# Reading a Minibinder Against a Haloacid Dehalogenase, One Replacement at a Time

The target is a haloacid dehalogenase from Oceanospirillum, or possibly one domain of it. The binder is an 88-residue minibinder. Any binding effect described here, like every structure, is a computational prediction and not a measurement.

Target sequence: MSIKAVVFDLDDTLWDVSPVIIRAEKAHYQWLNQHAPKLTARFTERELRGYRMSLAHRHPELTHFVTRSRMRAMDECLRLSGYEAEEAAELTEQAFAVFWRFRNRVEPFPYAFEALEGLKRNYIIGALSNGNADVFQTPLAEWFDFAFSAEGLSVAKPDAGAFQAVLDHLKCTPQEILFVGDNPEHDIEGAYRMGMRTLWVQVKSSEKAPAFYDARINCLSQLHQAVTQLDR

Starting binder sequence: MPKLGKMSREELRKEFREEFKEFLEDMKKFFKLETEEEVEEMKENGNDDKIEEHKKEDEKEYEEFEKRMKKNKKKFIEDFIELYKRFR

Predicted starting complex, target first:
């Protein structure tokens, strides 16, 4: 059976997400300190992150709505700090724009461009992410044909519905799709249960492997060859 | 949660006292999780000798946060009620 599409997880598969989020959060809080000092006088950066996590826990209807949850938490924290409703809403939008610019300013892993360029000639390339990165605003934009997010779908990996959206878009069989990701449960086991082929990107050598995968790599330089071998 | 739009203010206060308690429990878990992540990063970077001091600093940070929130609990609950009424 031939592969028609290669579908990628984004964070920690194509770039290291940790430094991206750290830089985005730092720029975000610096902006707030300049433009919303009553907020930063009441909440540290850590406390704002904690508020966001607690909001999501206390309001499970916000599960999968990463951006919406972030913006609601910011609006609430601004109002709790004494900002009026209209100003809080405006500051929320402006602060999010700062975060968003840095959130998509990723540094792809070594060989990401070469690997995607090698695949582009033979495969449709897509993204399926539980996070809020917009691949079309990253340095990798030109290689992607489509992208889905958990927030856009209202459902997240490893739920079958997230993968079904990819199948519905491509109108191909699951066996014609190779899913590439780093998370053993969300990406690999999730895609496997749909009947997709799976390629596990192992970021850490000590990381516990998924129960099943069709191929495994630890560097994107290995990706094109691994896909070619699976496609035989 | 109960449907808040039909509750008296005293019933809202009772509901948001429970919300405040849940919020503090969530924050405690969050601070602990962040400390655990920071400690793991320190081990990976060879800073094992600084781990216990870092944990104590993080514990103190949470304790100071908790004191501030408990000192202002009544105001927080009233502010929360006002926020909720605006979304009705």
């Amino acid at each position: 059976m031939s592969i028609k599409a290669v579908v990628f997880d984004l964070d920690d598969t194509l770039w290291d997400v940790s430094p991206v989020i750290i830089r985005a959060e730092k720029a975000h809080y610096q902006w707030l300190n300049q433009h919303a000092p009553k907020l930063t006088a009441r909440f540290t950066e850590r406390e704002l992150r904690g508020y966001r996590m607690s909001l999501a826990h206390r309001h499970p209807e916000l599960t999968h709505f990463v951006t919406r949850s972030r913006m609601r938490a910011m609006d609430e924290c601004l109002r709790l700090s004494g900002y009026e409703a209209e100003e809080a809403a405006e500051l929320t939008e402006q602060a999010f724009a700062v975060f968003w610019r840095f959130r998509n300013r990723v540094e792809p892993f070594p060989y990401a461009f070469e690997a995607l360029e090698g695949l582009k000639r033979n495969y449709i390339i897509g993204a399926l992410s539980n996070g809020n990165a917009d691949v079309f605003q990253t340095p990798l934009a030109e290689w992607f044909d489509f992208a889905f997010s958990a927030e856009g779908l209202s459902v997240a990996k490893p739920d079958a519905g997230a993968f079904q959206a990819v199948l519905d878009h491509l109108k191909c069989t699951p066996q014609e799709i190779l899913f590439v990701g780093d998370n053993p449960e969300h990406d690999i086991e999730g895609a496997y249960r749909m009947g997709m082929r799976t390629l596990w990107v192992q970021v850490k050598s000590s990381e516990k492997a998924p129960a099943f995968y069709d191929a495994r790599i630890n560097c994107l330089s290995q990706l094109h060859q691994a896909v070619t071998q699976l496609d035989r | 949660m109960p449907k808040l739009g039909k509750m008296s203010r005293e019933e809202l206060r009772k509901e948001f006292r429970e919300e405040f308690k849940e919020f503090l429990e969530d924050m405690k878990k969050f601070f602990k999780l962040e400390t655990e992540e920071e400690v793991e990063e320190m081990k990976e970077n060879g800073n094992d000798d600084k781990i216990e001091e870092h944990k104590k600093e993080d514990e103190k940070e949470y304790e100071e946060f908790e004191k501030r929130m408990k000192k202002n609990k009544k105001k927080f609950i009233e502010d929360f009620i006002e926020l909720y009424k605006r979304f009705r």

The binder meets the target with two helices. On the target, the modelled site is mostly helical and rich in arginine: R42, R46, R49, R58, R72 and R79. Between and beside these lie less charged patches, including F43, G50, Y51, M53 and L80, and a few acids such as E47 and E76. The binder's first helix brings acids (E19, E22, D26, E34, E38) along with F23, M27, F30 and F31. Its second helix brings D58, E61, F65, R68, D79, L83 and R86.

As you read, try to answer each question before moving on to the paragraph below it.

## 1. E19->M

In the starting design, the binder's E19, on the first helix, packs against the target's R58 and forms a salt bridge with it. Methionine is similar in length but has no charge. Should we expect E19->M to leave binding to the target intact, or change it?

Change it, for the better, by prediction. M19 still packs on R58, without the salt bridge. Elsewhere, the binder's F80 now packs on the target's L80, while E22 loses its contacts with H57 and R58. The gain may come from greasier contact being worth more here than the lost charge pair. The replacement is carried forward.

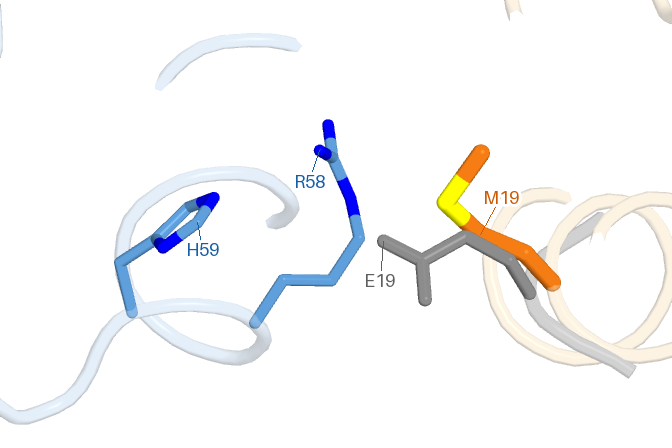
Close-up of E19->M near the target's R58 and H59, with the old side chain in gray, the new one in orange and the target's residues in blue. Dashes in these pictures mark polar contacts in a single prediction; only those that persist from model to model count as bonds in the text.

## 2. D58->S

On the second helix, the binder's D58 forms a salt bridge with the target's R46. Serine is smaller and uncharged. Does D58->S improve binding, or is it a liability?

Neither; the model rates it neutral against the best design so far, which stays unchanged. S58 makes no steady contact with the target. R46 still has other acids around it, such as the binder's E38 and E61, which may be why losing one costs so little.

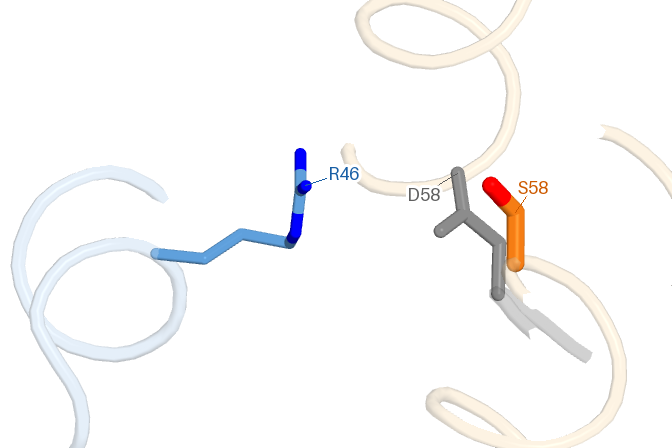
Close-up of D58->S beside the target's R46.

## 3. F23->Y and F87->M

This variant has two replacements. F23, on the first helix, packs on the target's Y51 and S54. F87, near the end of the second helix, has no steady target contact. Is complex formation with the target favoured or disfavoured by F23->Y together with F87->M?

Neither; predicted formation is essentially unaffected, and the best design so far stands. Y23 packs on the same two residues, and M87 only grazes R72 and R79. Tyrosine keeps phenylalanine's aromatic ring, which probably explains the preserved contact, though a paired test cannot rule out two small effects cancelling.

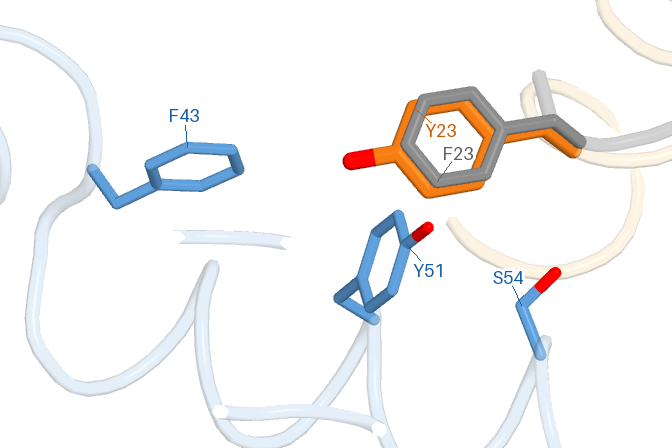
Close-up of F23->Y near the target's F43, Y51 and S54.

## 4. F76->A

The binder's F76, on the second helix, packs on the target's L80. Alanine keeps only a stub of that side chain. Should we expect F76->A to leave binding intact, or change it?

Change it, for the worse, and by a large predicted margin. A76 has only a faint touch on R42 and L80. Nearby, the binder's D79 loses a salt bridge with R42, and K75 no longer sits close to that same arginine. The likeliest reason is the loss of a large greasy surface against L80. F76 stays.

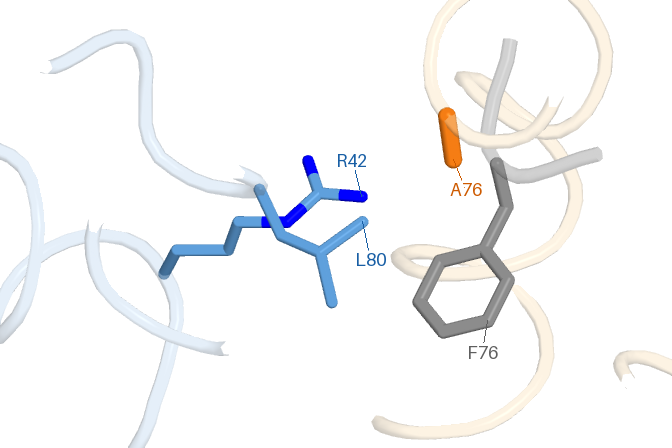
Close-up of F76->A near the target's R42 and L80.

## 5. E34->D

The binder's E34, on the first helix, forms salt bridges with both R46 and R49 of the target. Aspartate carries the same charge on a shorter side chain. Does E34->D improve binding, or is it a liability?

It improves binding, according to the prediction, and joins the best design so far. Yet D34 forms salt bridges with the same two arginines, so the contacts do not explain the gain. What can be said is that the negative charge is kept and the shorter acid still reaches.

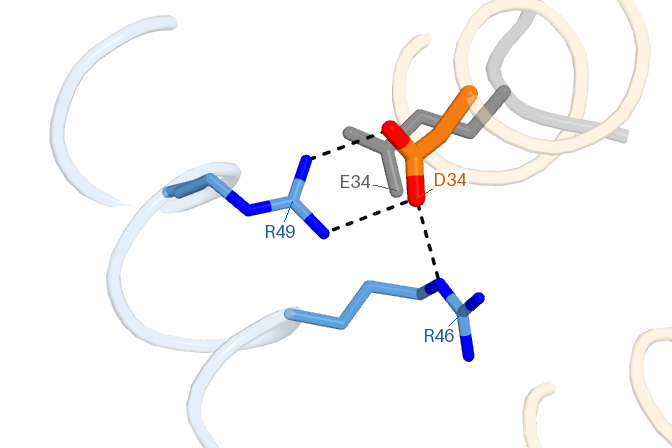
Close-up of E34->D between the target's R46 and R49.

## 6. F31->Y

The binder's F31 packs on the target's R46 and E47 from the first helix. Tyrosine adds a hydroxyl to the same ring. Is complex formation with the target favoured or disfavoured by F31->Y?

Disfavoured, the model suggests, by a plain margin. Y31 still packs on R46 but no longer on E47. Further off, the binder's R86 begins packing on R79, while its Y84 loses a hydrogen bond to R58. The added polar group may fit poorly where a purely greasy ring sat before. F31 is kept.

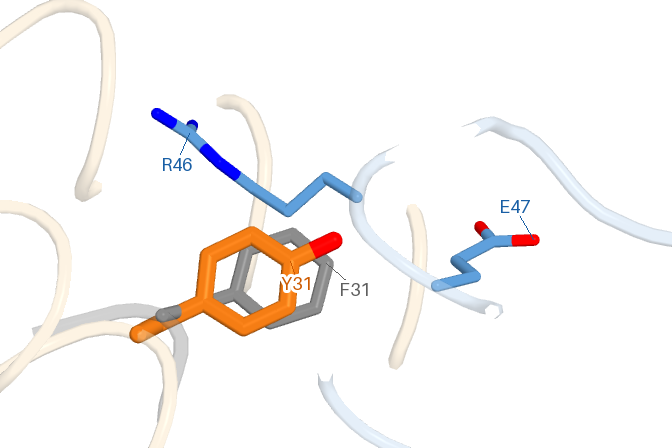
Close-up of F31->Y near the target's R46 and E47.

## 7. D58->S, again

The same replacement returns in a changed setting, since the best design so far now carries M19 and D34. D58 still forms its salt bridge with the target's R46. Should we expect D58->S to leave binding intact this time, or change it?

Leave it intact, as far as the model can tell. S58 just brushes R46, and the ranking hardly moves. A second neutral result strengthens the inference that this salt bridge is dispensable while other acids surround R46. D58 remains.

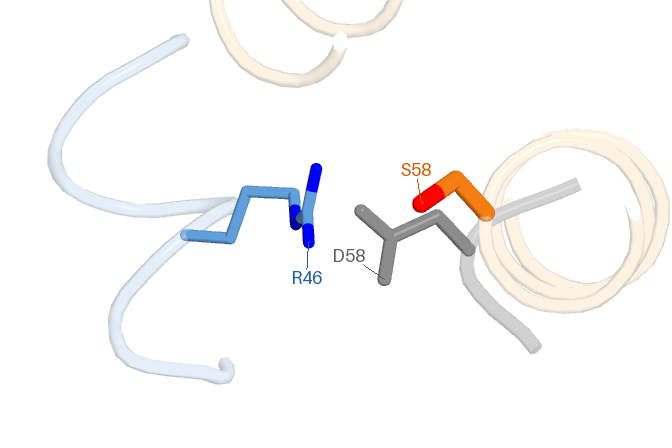
Close-up of D58->S beside the target's R46, in the design that carries M19 and D34.

## 8. M27->S

The binder's M27 sits mid-way along the first helix and packs on the target's E47 and G50. Serine is shorter and polar. Does M27->S improve binding, or is it a liability?

It's a liability, and a large one by prediction. The model no longer settles on a trustworthy placement for the binder, so there are no new contacts to interpret. A reasonable inference is that this spot needs a long, greasy side chain, which serine cannot replace. M27 stays in the best design so far.

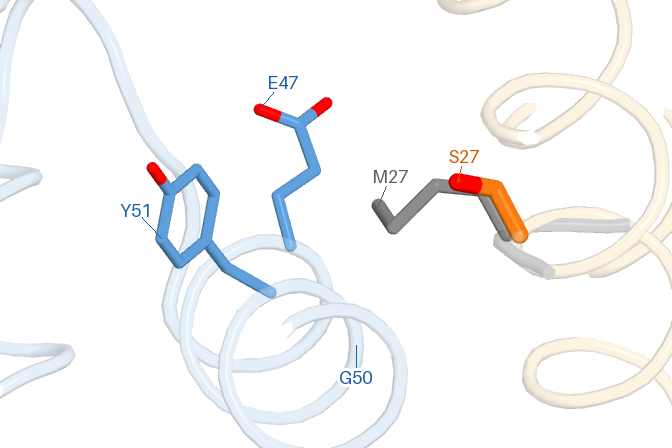
Close-up of M27->S near the target's E47, G50 and Y51, with the variant laid onto the earlier design's pose.

## 9. R86->K

The binder's R86, late in the second helix, lies close to the target's R79, so two positive charges face each other. Lysine keeps the charge on a different side chain. Is complex formation with the target favoured or disfavoured by R86->K?

Neither; predicted formation is about the same, and R86 is retained. K86 forms a salt bridge with the target's E84, and the binder's R68 gains a hydrogen bond to the backbone of R42. These apparent gains bring no better ranking, perhaps because the charge itself is unchanged.

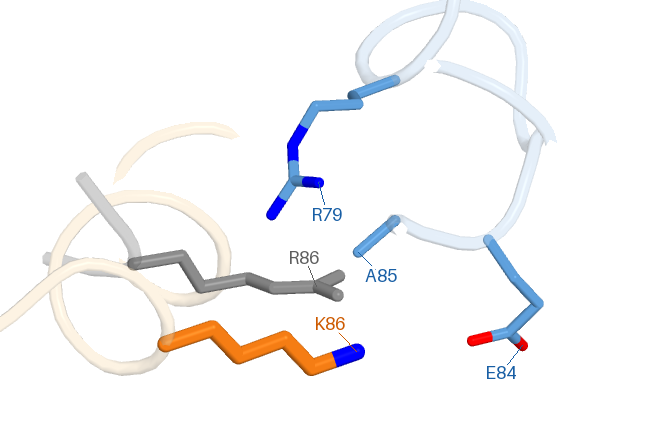
Close-up of R86->K near the target's R79, E84 and A85.

## 10. D79->M and F80->M

Two neighbours on the second helix change together. The binder's D79 forms a salt bridge with the target's R42, and F80 packs on L80. Should we expect D79->M with F80->M to leave binding intact, or change it?

Change it, for the better, the model predicts, and both replacements are carried forward. The binder shifts in its pose. M79 now packs on E76, R79 and L80, while M80 makes only light contact with H59, R72 and E76. E22 regains its contacts with H57 and R58; E61 stops packing on R46, and Y84 loses a hydrogen bond to R58. The broader greasy contact at M79 is a plausible reason, but the pair was not separated, so neither replacement can claim the credit.

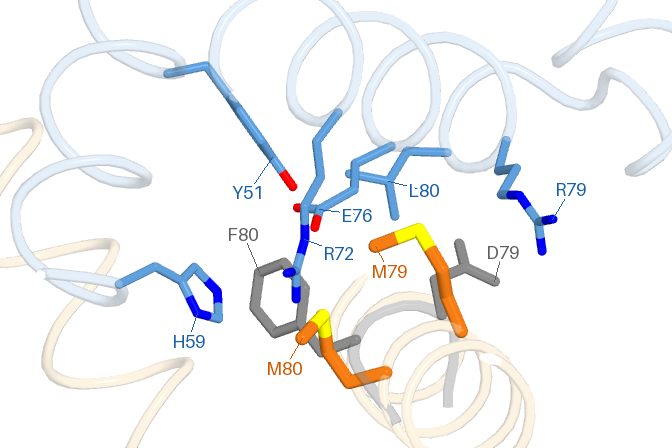
Close-up of D79->M and F80->M near the target's Y51, H59, R72, E76, R79 and L80, with the old binder laid onto the new pose.

## 11. F23->Y and E41->M

In the shifted pose, the binder's F23 packs on the target's Y51 and R58. E41, further along the first helix, has no steady target contact. Does F23->Y with E41->M improve binding, or is it a liability?

It's a liability, with a large predicted loss. The pose shifts again: Y23 packs on Y51 and S54, and M41 still touches nothing steadily. Contacts are lost elsewhere, between F31 and E47, F65 and F43, and K75 and L80. Losing that much packing may account for the drop, but this variant alone cannot say which replacement causes it. Neither is kept.

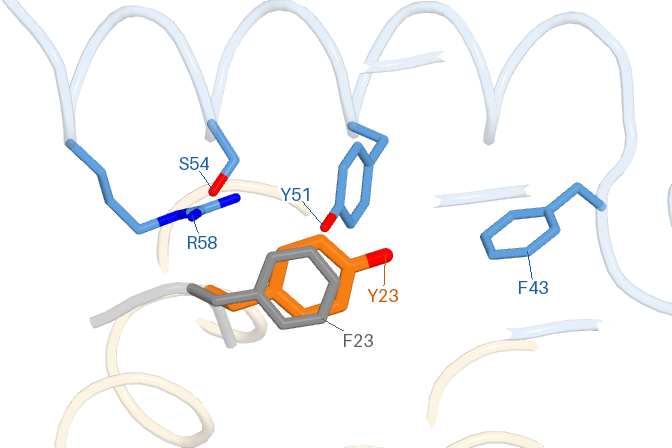
Close-up of F23->Y near the target's F43, Y51, S54 and R58.

## 12. M69->S

The binder's M69, on the second helix, packs on the target's F43. Serine gives up most of that greasy bulk. Is complex formation with the target favoured or disfavoured by M69->S?

Neither; the prediction is nearly level, and the best design so far keeps M69. S69 has only a slight touch on R42, and the binder's R68 now sits near that arginine, like charge to like. The contact with F43 seems to contribute little, perhaps because F65 also packs there.

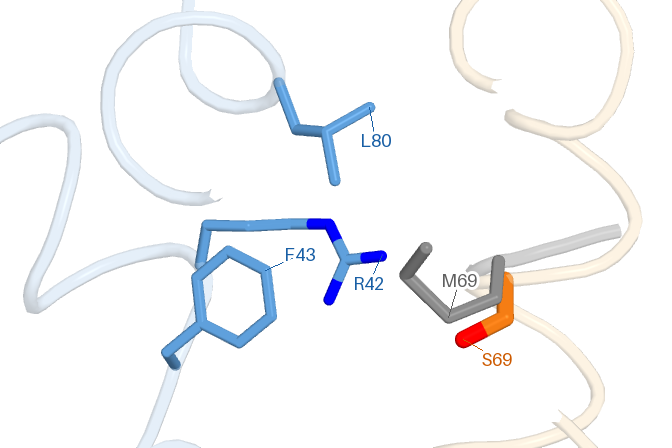
Close-up of M69->S near the target's R42, F43 and L80.

## 13. F87->M

F87 was replaced once before, alongside F23. Now it packs on the target's R72, and it changes alone. Should we expect F87->M to leave binding intact, or change it?

Leave it intact, by the model's estimate. M87 packs on R72 just as F87 did. Both side chains are large and greasy, which probably makes them interchangeable here. F87 stays.

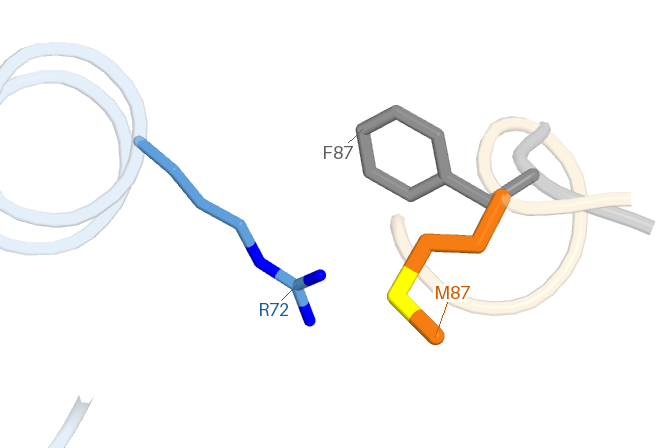
Close-up of F87->M beside the target's R72.

## 14. E41->M and D48->G

Neither the binder's E41 nor its D48 has a steady contact with the target. Does E41->M with D48->G improve binding, or is it a liability?

Neither; it's neutral in the prediction, and both original residues remain. M41 and G48 make no steady contact either, which fits the result. It also bears on the earlier loss with F23->Y and E41->M: since E41->M is tolerated here, suspicion falls on F23->Y, though F23->Y was never tried alone.

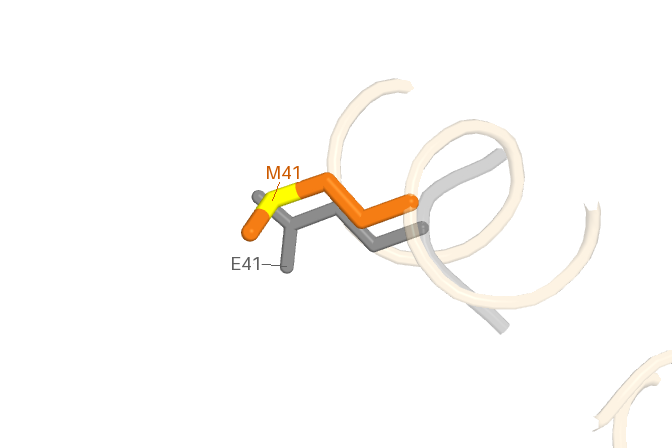
Close-up of E41->M, where no target residue is close enough to be drawn.

## 15. R68->D

The binder's R68, on the second helix, forms a salt bridge with the target's E47 and a hydrogen bond to the backbone of R42. Aspartate reverses its charge. Is complex formation with the target favoured or disfavoured by R68->D?

Neither; predicted formation is about the same. D68 trades its partner, forming a salt bridge with R42 instead. The binder's E61 gains a hydrogen bond to T44, and K75 gains one to the backbone of L80. With both a positive and a negative target residue in reach, either charge may find a match. R68 is kept.

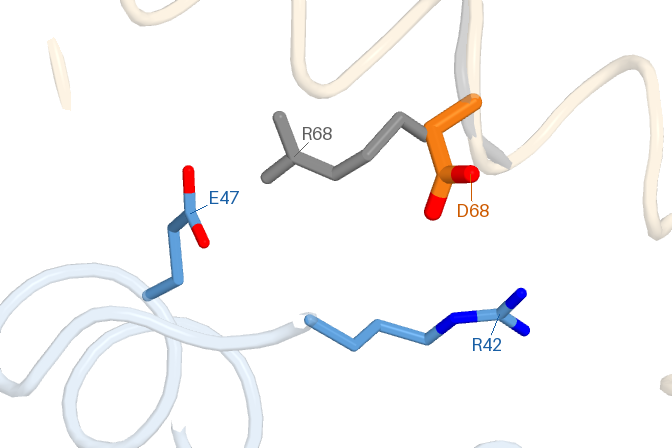
Close-up of R68->D near the target's R42 and E47.

## The design that results

The overall best is the design reached with D79->M and F80->M, which also carries E19->M and E34->D. It is predicted to bind far better than the starting design, with a confidently modelled interface.

Final binder sequence: MPKLGKMSREELRKEFREMFKEFLEDMKKFFKLDTEEEVEEMKENGNDDKIEEHKKEDEKEYEEFEKRMKKNKKKFIEMMIELYKRFR

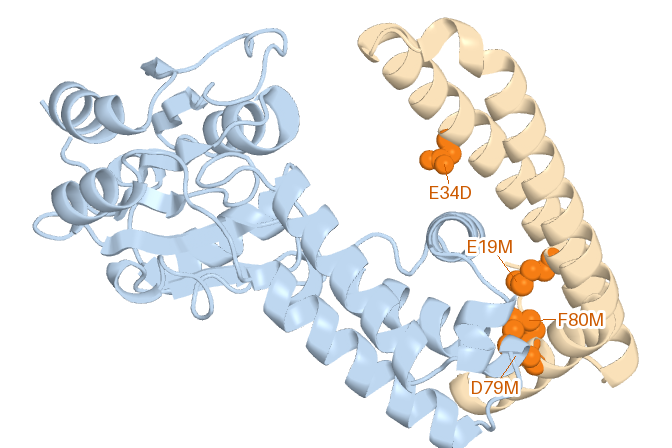
The whole final complex, with the target in pale blue, the binder in pale orange and the side chains that differ from the start shown as orange spheres.

## What this target wants from a binder

The predictions favor a greasy core spread over both helices. M27, against E47 and G50, and F76, against L80, appear to carry the most weight: shrinking either one is costly. F31 is better left as phenylalanine than given a hydroxyl. F23 calls for more caution, since tyrosine there was neutral in one pair and very harmful in another, after the pose had shifted.

Around the arginines, acids suit the first helix, and at position 34 aspartate is favored over glutamate against R46 and R49. But not every salt bridge earns its place. D58 can become serine without a predicted cost, and at position 19 methionine against R58 is favored over glutamate. Methionines at 79 and 80 help as a pair, with their separate shares unknown.

Other positions offer freedom: 69, 86 and 87 tolerate the replacements tried, and 68 accepts either charge. Positions 41 and 48 lie away from the contacts and offer little to gain. What to avoid, then, is trimming or adding polarity to the greasy core, and judging a replacement by its count of charge pairs alone.